Researcher: The target is an iron chaperone from Bacillota: MSWQMPTFALHGNLVHFAAHKNHIGFYPGPSGIDAFKHELSEYKGAKGSVQFPLDKLLPYDLISRVVKFRVTENTKLAANRLKKKN

The starting nanobody, numbered sequentially along its chain, is: QVQLVESGGGLVQAGGSLRLSCAASGFTITDSYSRWYRQAPGKEREWVAAIDVGGDDTYYADSVKGRFTISRDNAKNTVYLQMNSLKPEDTAVYYCNVLKIVSPSTLGEYWGQGTQVTVSA

This is the structural model for those sequences.
């Protein structure tokens, strides 16, 4: 019997992944990187991105928390826009 | 349905060789990262080998360097691990793993159920 692990299939406008030659790029944006900078410091990265190397398991809990942060942030921005359209 | 099915495990004497296969169905392994992990009883799962998206570069844990070779046959949708000069310390369940960017917002990680490799002294 074959087994599938969780897929991160959410919120493409807020976060995305990209395939590079020897790593997975994770792009939660600058606010996502900044909010979790201490936990993300072990990974190579840039202002809006981090790299997950092929020789390590994906940090699912960390990725999930960064994505949830971005979802929450975006929800607050959308709510604020609706208030201003009065 | 996405599946990874490992085969080729078994019992072998130290110094022997085995070739593991990992056949994928329900998706193509083209443009994916393929990896092998292993887990011995009472130990954490450890990375063994990887092959990159293009199939050009391979990477190995220090403990298997020079003895194991990962390869991929896109036409057969299959990943291989050639294991030579086997040692009792290589005894473990070996797991196939594939990482694939299905779309910009979708990262898929797939695991096989594992195949037992037992190396007797």
């Amino acid at each position: 019997m074959s087994w599938q692990m969780p897929t991160f299939a959410l919120h493409g406008n807020l976060v995305h992944f990209a395939a590079h030659k020897n790593h997975i790029g994770f792009y939660p944006g600058p606010s996502g990187i900044d909010a979790f900078k201490h936990e993300l410091s072990e990974y190579k990265g840039a202002k809006g991105s981090v790299q997950f190397p092929l020789d390590k398991l994906l940090p699912y809990d960390l990725i999930s928390r960064v994505v949830k942060f971005r979802v929450t942030e975006n929800t607050k921005l959308a709510a604020n826009r609706l208030k201003k359209k009065n | 349905q996405v599946q990874l099915v490992e085969s080729g495990g078994g019992l072998v004497q130290a110094g022997g060789s085995l070739r593991l296969s990992c056949a994928a169905s329900g998706f193509t392994i083209t443009d994916s990262y393929s990896r092998w992990y292993r887990q011995a009883p009472g130990k954490e799962r450890e990375w063994v080998a990887a092959i990159d998206v293009g199939g050009d570069d391979t990477y190995y844990a220090d403990s298997v360097k020079g003895r194991f070779t990962i390869s991929r046959d896109n036409a057969k949708n299959t990943v291989y691990l050639q294991m030579n000069s086997l040692k009792p310390e290589d005894t473990a369940v070996y797991y196939c793993n594939v990482l694939k960017i299905v779309s910009p917002s979708t990262l898929g990680e797939y695991w096989g159920q594992g195949t037992q490799v037992t190396v007797s002294a």

Modeller: All structures and binding outcomes here are computed predictions, not measurements.

Researcher: What happens with T to I at position 106 and L to T at position 107, in the binder's CDR3?

Modeller: The starting design has no reliable placement on the target, so neither residue has assignable contacts. The mutant ranks lower. Its placement is also uncertain, leaving the drop unexplained.

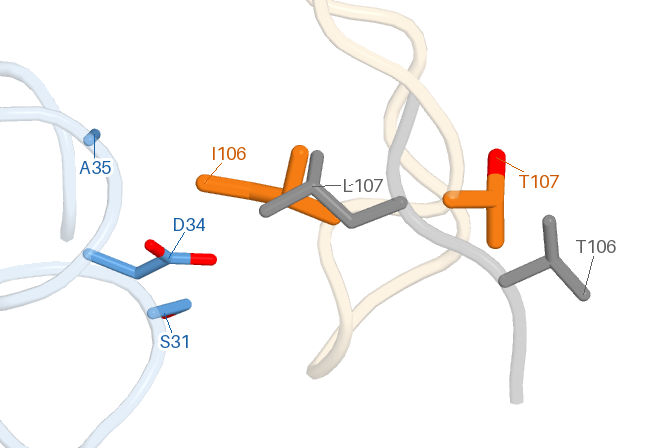
T to I at position 106 and L to T at position 107, old binder overlaid on the new pose, with old side chains gray, new ones orange, and target S31, D34 and A35 blue. Each close-up shows one of several predicted models, with close polar atoms joined by dashes; the description keeps to bonds found in a majority of the models.

Researcher: And V to Q at position 53 in CDR2, with P to S at position 104 in CDR3?

Modeller: Neither original residue has clear partners. The pair comes out behind in the prediction, again without a dependable structure to interpret.

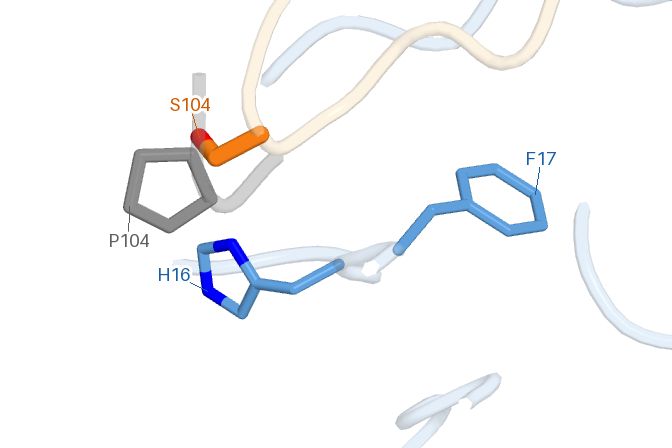
P to S at position 104, with target H16 and F17.

Researcher: What about R to Y at position 35 in CDR1, with Y to V at position 110 in CDR3?

Modeller: Their starting contacts are likewise unknown. Predicted binding is reduced, and the pose stays unresolved. The starting sequence remains the working design.

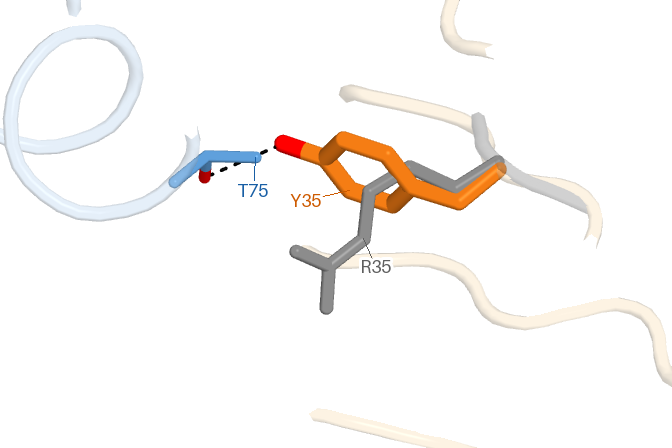
R to Y at position 35, old binder overlaid on the new pose, with target T75.

Researcher: What does I to V at position 101 do?

Modeller: I101, in CDR3, has no established partners. The substitution is predicted to be helpful and enters the working design. The binder now adopts a credible pose, with V101 against target F17, A18 and A19. Valine is one carbon smaller and may fit more easily against this strand.

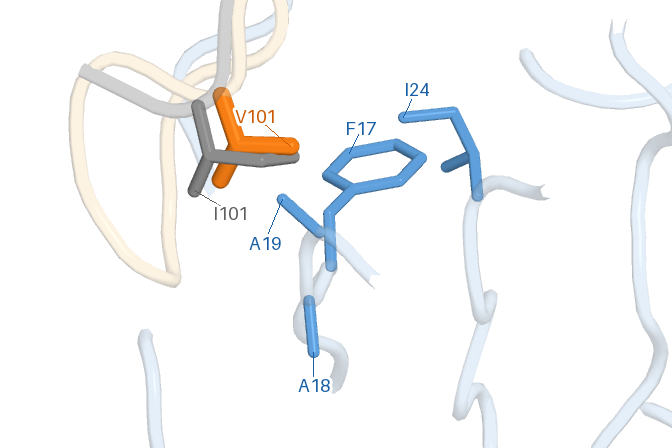
I to V at position 101, with target F17, A18, A19 and I24.

Researcher: And P to E at position 104?

Modeller: P104 makes a main-chain hydrogen bond with the backbone of target F17. The mutant ranks lower and loses its defined pose. Proline's rigidity may hold CDR3 in shape for that pairing.

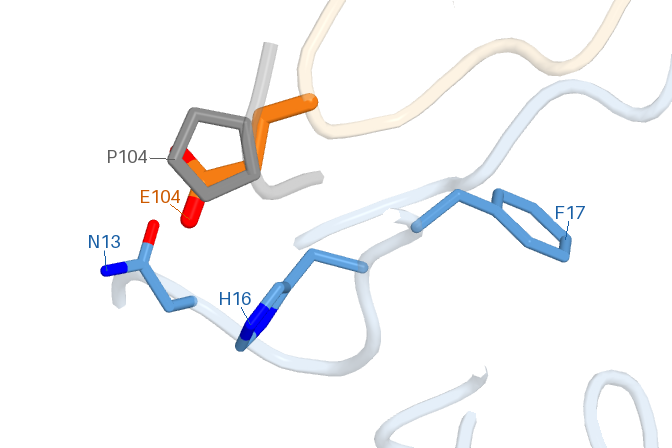
P to E at position 104, with target N13, H16 and F17.

Researcher: How about D to S at position 52 with V to L at position 101?

Modeller: D52, in CDR2, forms a salt bridge with target K21, while V101 lies against target F17, A18 and A19. Predicted binding is greatly reduced, and no reliable pose remains. The lost charge, the larger leucine or both could be responsible.

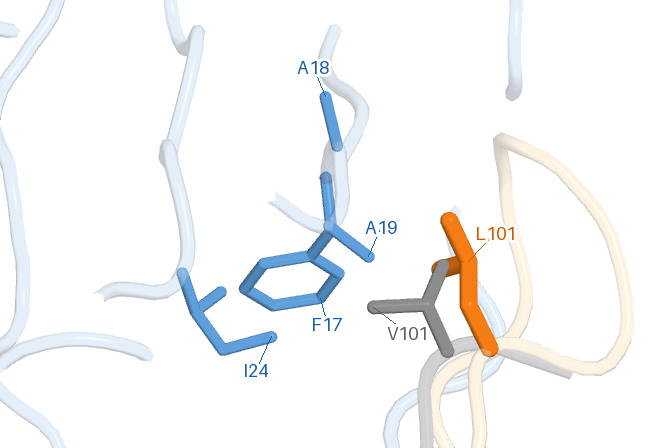
V to L at position 101, with target F17, A18, A19 and I24.

Researcher: What about L to W at position 99?

Modeller: L99, in CDR3, contacts target I24 and L58. The mutant comes out ahead in the prediction and becomes the working design. W99 keeps both partners and adds target F52, P53 and L54, so its broad ring probably covers this hydrophobic patch more fully.

Elsewhere, binder Y33 gains contact with target H23, and binder Y37 and V53 hydrogen-bond to the backbones of target L57 and K21, respectively. Binder D57 loses its packing against target K21, as does binder W111 against target W3.

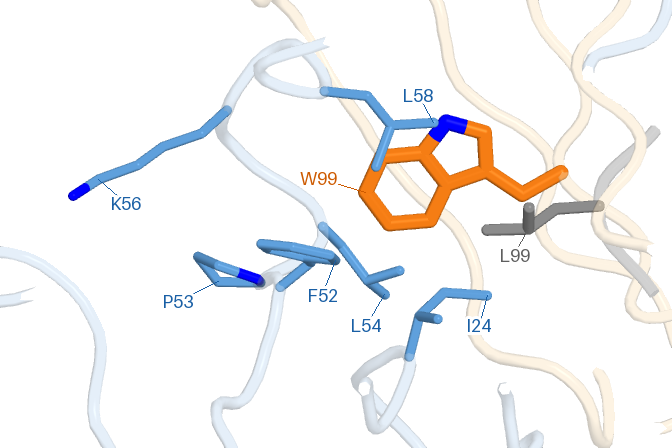
L to W at position 99, with target I24, F52, P53, L54, K56 and L58.

Researcher: And L to T at position 107, on its own?

Modeller: L107 pairs its backbone with that of target W3 and nestles against target F17, I24 and L58. This mutant ranks far lower and cannot be placed reliably. Threonine is probably too short and polar for that hydrophobic cluster.

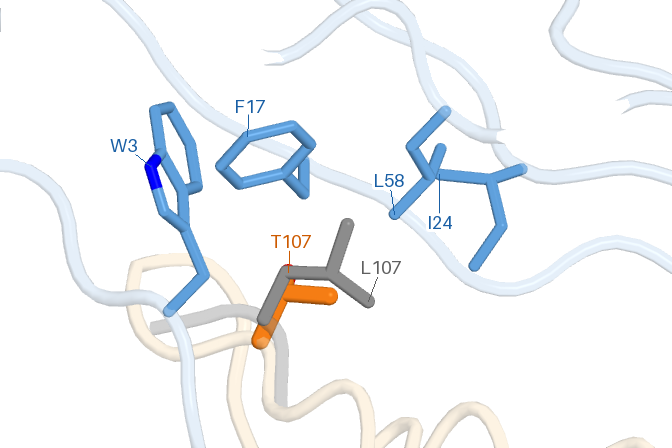
L to T at position 107, mutant overlaid on the earlier pose, with target W3, F17, I24 and L58.

Researcher: What does Y to F at position 33 do?

Modeller: Y33, in CDR1, touches target A19, H20, N22, H23, I24 and L54, and hydrogen-bonds to the backbones of H20 and H23. The substitution is predicted to be harmful. Phenylalanine keeps the packing and adds target K21, but those hydrogen bonds disappear, as does the one from binder Y37 to target L57. The tyrosine hydroxyl appears to anchor this target loop.

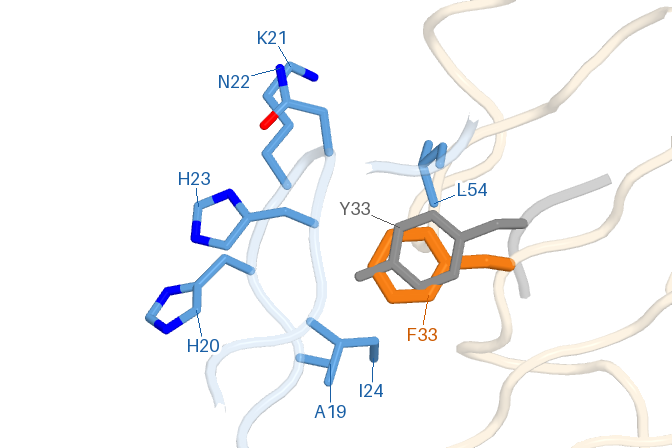
Y to F at position 33, with target A19 through I24 and L54.

Researcher: And D to E at position 57?

Modeller: D57, in CDR2, has a salt bridge to target K21. Predicted binding is essentially unchanged, and the working design keeps aspartate. E57 touches that lysine without the bridge, and binder Y37 loses its bond to target L57, suggesting neither interaction is decisive here.

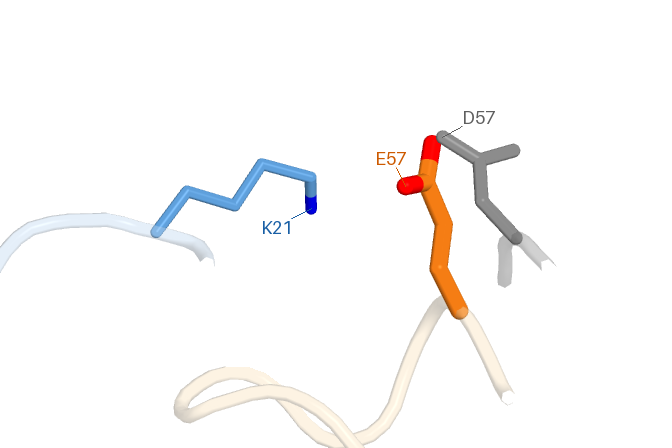
D to E at position 57, with target K21.

Researcher: What about S to K at position 105 with G to F at position 108?

Modeller: Both are in CDR3, where S105 pairs with the backbone of target M5 and G108 grazes target S2 and W3. Predicted binding is improved, and both are carried forward.

K105 pairs with the backbone of target L10, rests against that residue and hydrogen-bonds to the backbone of target G12, while F108 meets target T7. Binder V101 gains target I24, and binder L107 loses target L58. CDR3 seems to engage a different stretch of the target's N-terminal loop, though neither substitution can be credited alone.

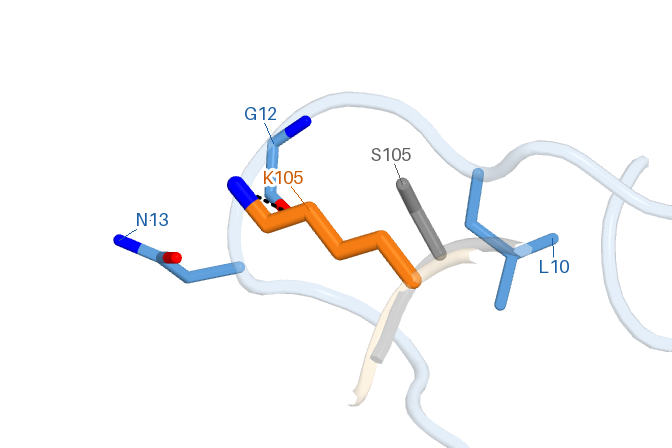
S to K at position 105, old binder overlaid on the new pose, with target L10, G12 and N13.

Researcher: How does P to L at position 104 fare?

Modeller: P104 now touches target H16 besides bonding to target F17. The mutant comes out behind in the prediction. Leucine keeps the backbone bond but loses H16, and binder W47 loses its hydrogen bond to target L54. New contacts from binder V101, L107 and Y110 to target A18, L58 and Q4, respectively, do not compensate. Proline's ring again seems to suit this spot.

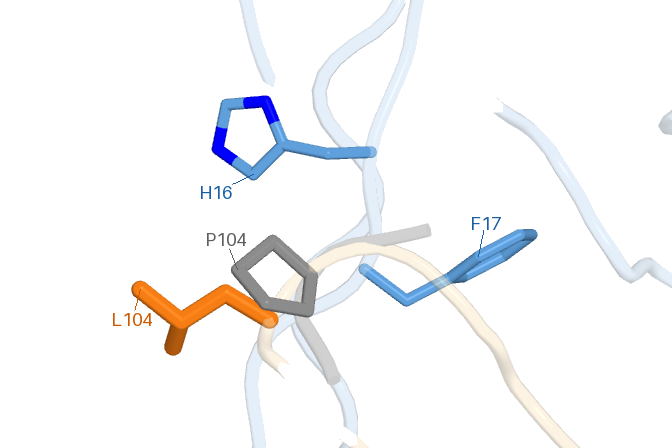
P to L at position 104, with target H16 and F17.

Researcher: And L to Q at position 107?

Modeller: L107 now pairs with the backbone of target F8 and sits among target F8, F17 and I24. The substitution is predicted to be very harmful, and the pose becomes uncertain. A polar amide probably suits these nonpolar neighbours poorly.

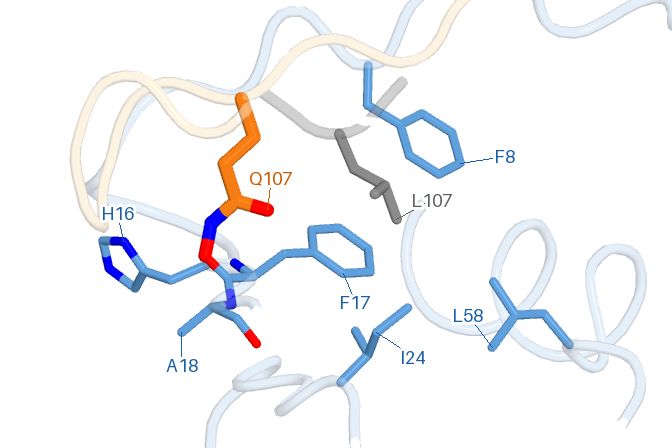
L to Q at position 107, with target F8, H16, F17, A18, I24 and L58.

Researcher: What about D to N at position 52 with G to S at position 54?

Modeller: In CDR2, D52 touches target K21 and N22 and forms its salt bridge, while G54 has no consistent partner. The pair is predicted to be harmless but no better, and is not kept.

N52 retains the packing and trades the bridge for a hydrogen bond to target N22, which may compensate. S54 brushes target K21, binder Y110 gains target Q4, and binder Y33 loses target N22.

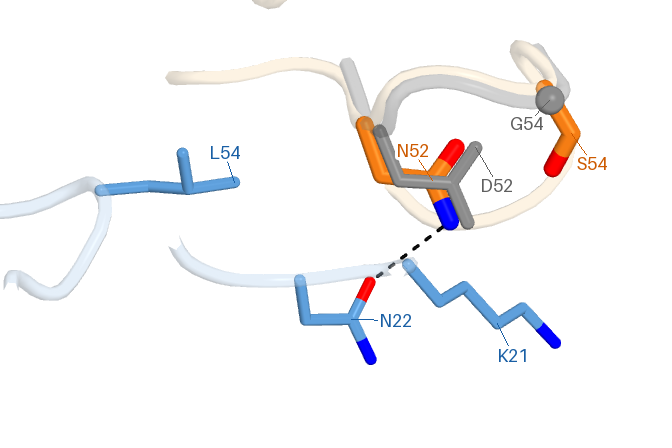
D to N at position 52 and G to S at position 54, with target K21, N22 and L54.

Researcher: What does L to F at position 107 do?

Modeller: Leucine has its backbone bond to target F8 and its contacts with target F8, F17 and I24. The mutant falls far behind in the prediction. F107 touches target F17, I24 and L58 but loses F8 altogether. Binder V101 also loses target I24, and binder D56 its salt bridge to target K21. Hydrophobicity alone seems insufficient, as the bulkier ring may displace its neighbours.

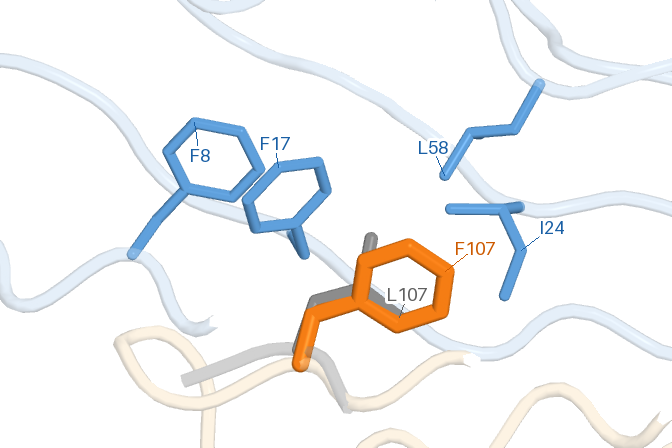
L to F at position 107, with target F8, F17, I24 and L58.

Researcher: And V to P at position 102 with T to F at position 106?

Modeller: Within CDR3, V102 makes no lasting target contact and T106 only skims target F8. The mutant ranks higher and becomes the working design. F106 lies against target A9, binder L107 regains target L58, and P102 still has no regular partner. Added packing, a stiffer loop or both may explain the gain.

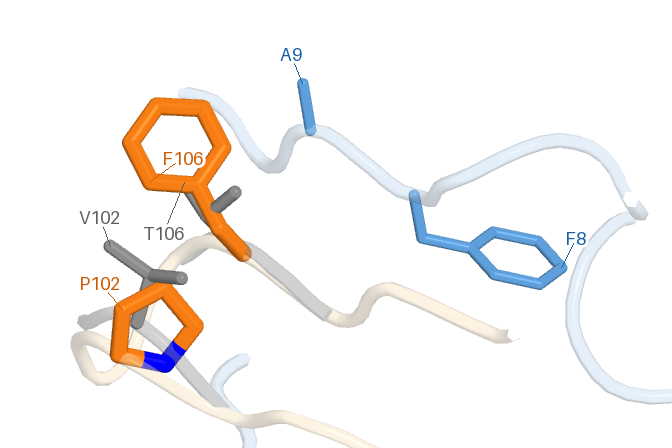
V to P at position 102 and T to F at position 106, with target F8 and A9.

Researcher: How about K to D at position 105?

Modeller: K105 rests against target L10 and bonds to the backbones of target L10 and G12. Predicted binding is reduced. Aspartate preserves the hydrogen bonds but loses the packing, suggesting that lysine's long hydrocarbon stem matters, although the reversed charge could also contribute.

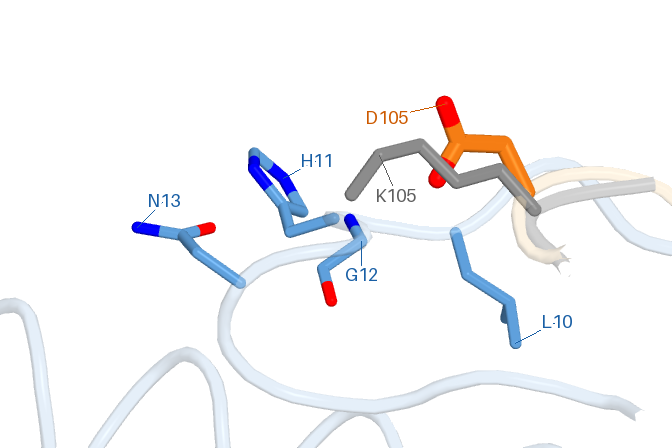
K to D at position 105, with target L10, H11, G12 and N13.

Researcher: And D to S at position 52 with F to W at position 108?

Modeller: D52 contacts target K21 through packing and a salt bridge, while F108 now only grazes target T7. The pair ranks lower and is not kept. S52 touches target K21 without the bridge, and binder D56 loses its own bridge there. W108 makes only glancing contact with target M5 and T7. Weaker charge pairing is a plausible cause, but the substitutions cannot be separated.

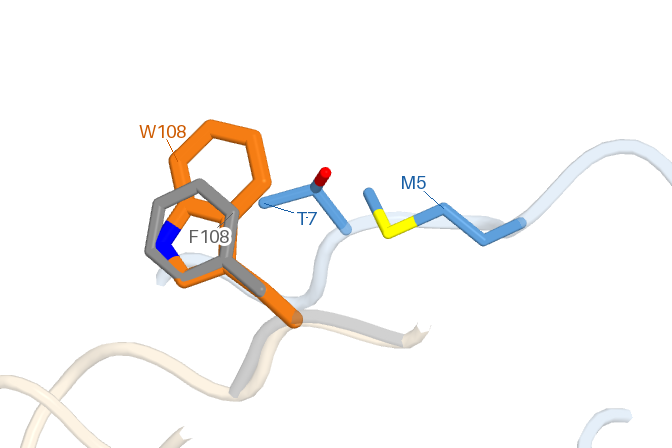
F to W at position 108, with target M5 and T7.

Researcher: Which design ranks highest overall?

Modeller: The one carrying W99, V101, P102, K105, F106 and F108. It ranks far above the start, with moderate confidence in its predicted interface: QVQLVESGGGLVQAGGSLRLSCAASGFTITDSYSRWYRQAPGKEREWVAAIDVGGDDTYYADSVKGRFTISRDNAKNTVYLQMNSLKPEDTAVYYCNVWKVPSPKFLFEYWGQGTQVTVSA

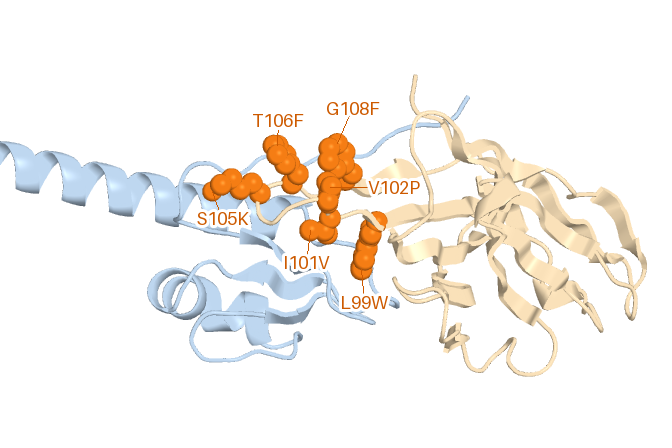
The whole final complex, target pale blue and binder pale orange, with side chains that differ from the start as orange spheres.

Researcher: What does this target want from a binder?

Modeller: The predictions favor a CDR3 with closely fitted hydrophobic side chains: a broad tryptophan at position 99 against target I24, F52, P53, L54 and L58, a compact valine at 101 against target F17, A19 and I24, and leucine at 107 against target F17, I24 and L58.

They also favor backbone pairing from binder P104, K105 and L107 to target F17, L10 and F8, respectively, with a rigid proline at 104 and lysine's long side chain at 105. Binder P102, F106 and F108 have support only as members of paired substitutions.

Outside CDR3, the preference is for tyrosine at 33, hydrogen-bonding to the backbones of target H20 and H23. Binder D52, D56 and D57 surround target K21 with negative charge, with some latitude: glutamate is tolerated at 57, as is asparagine at 52 alongside serine at 54. Binder R35, Y37 and W47 add modelled hydrogen bonds to the target backbone between L54 and L57.

Above all, the predictions argue against polar residues or a bulky ring at binder position 107. They also disfavor removing the hydroxyl at 33, replacing proline at 104 and placing aspartate at 105. Serine at 52 and leucine at 101 warrant caution, though both rank lower only in combination with another substitution.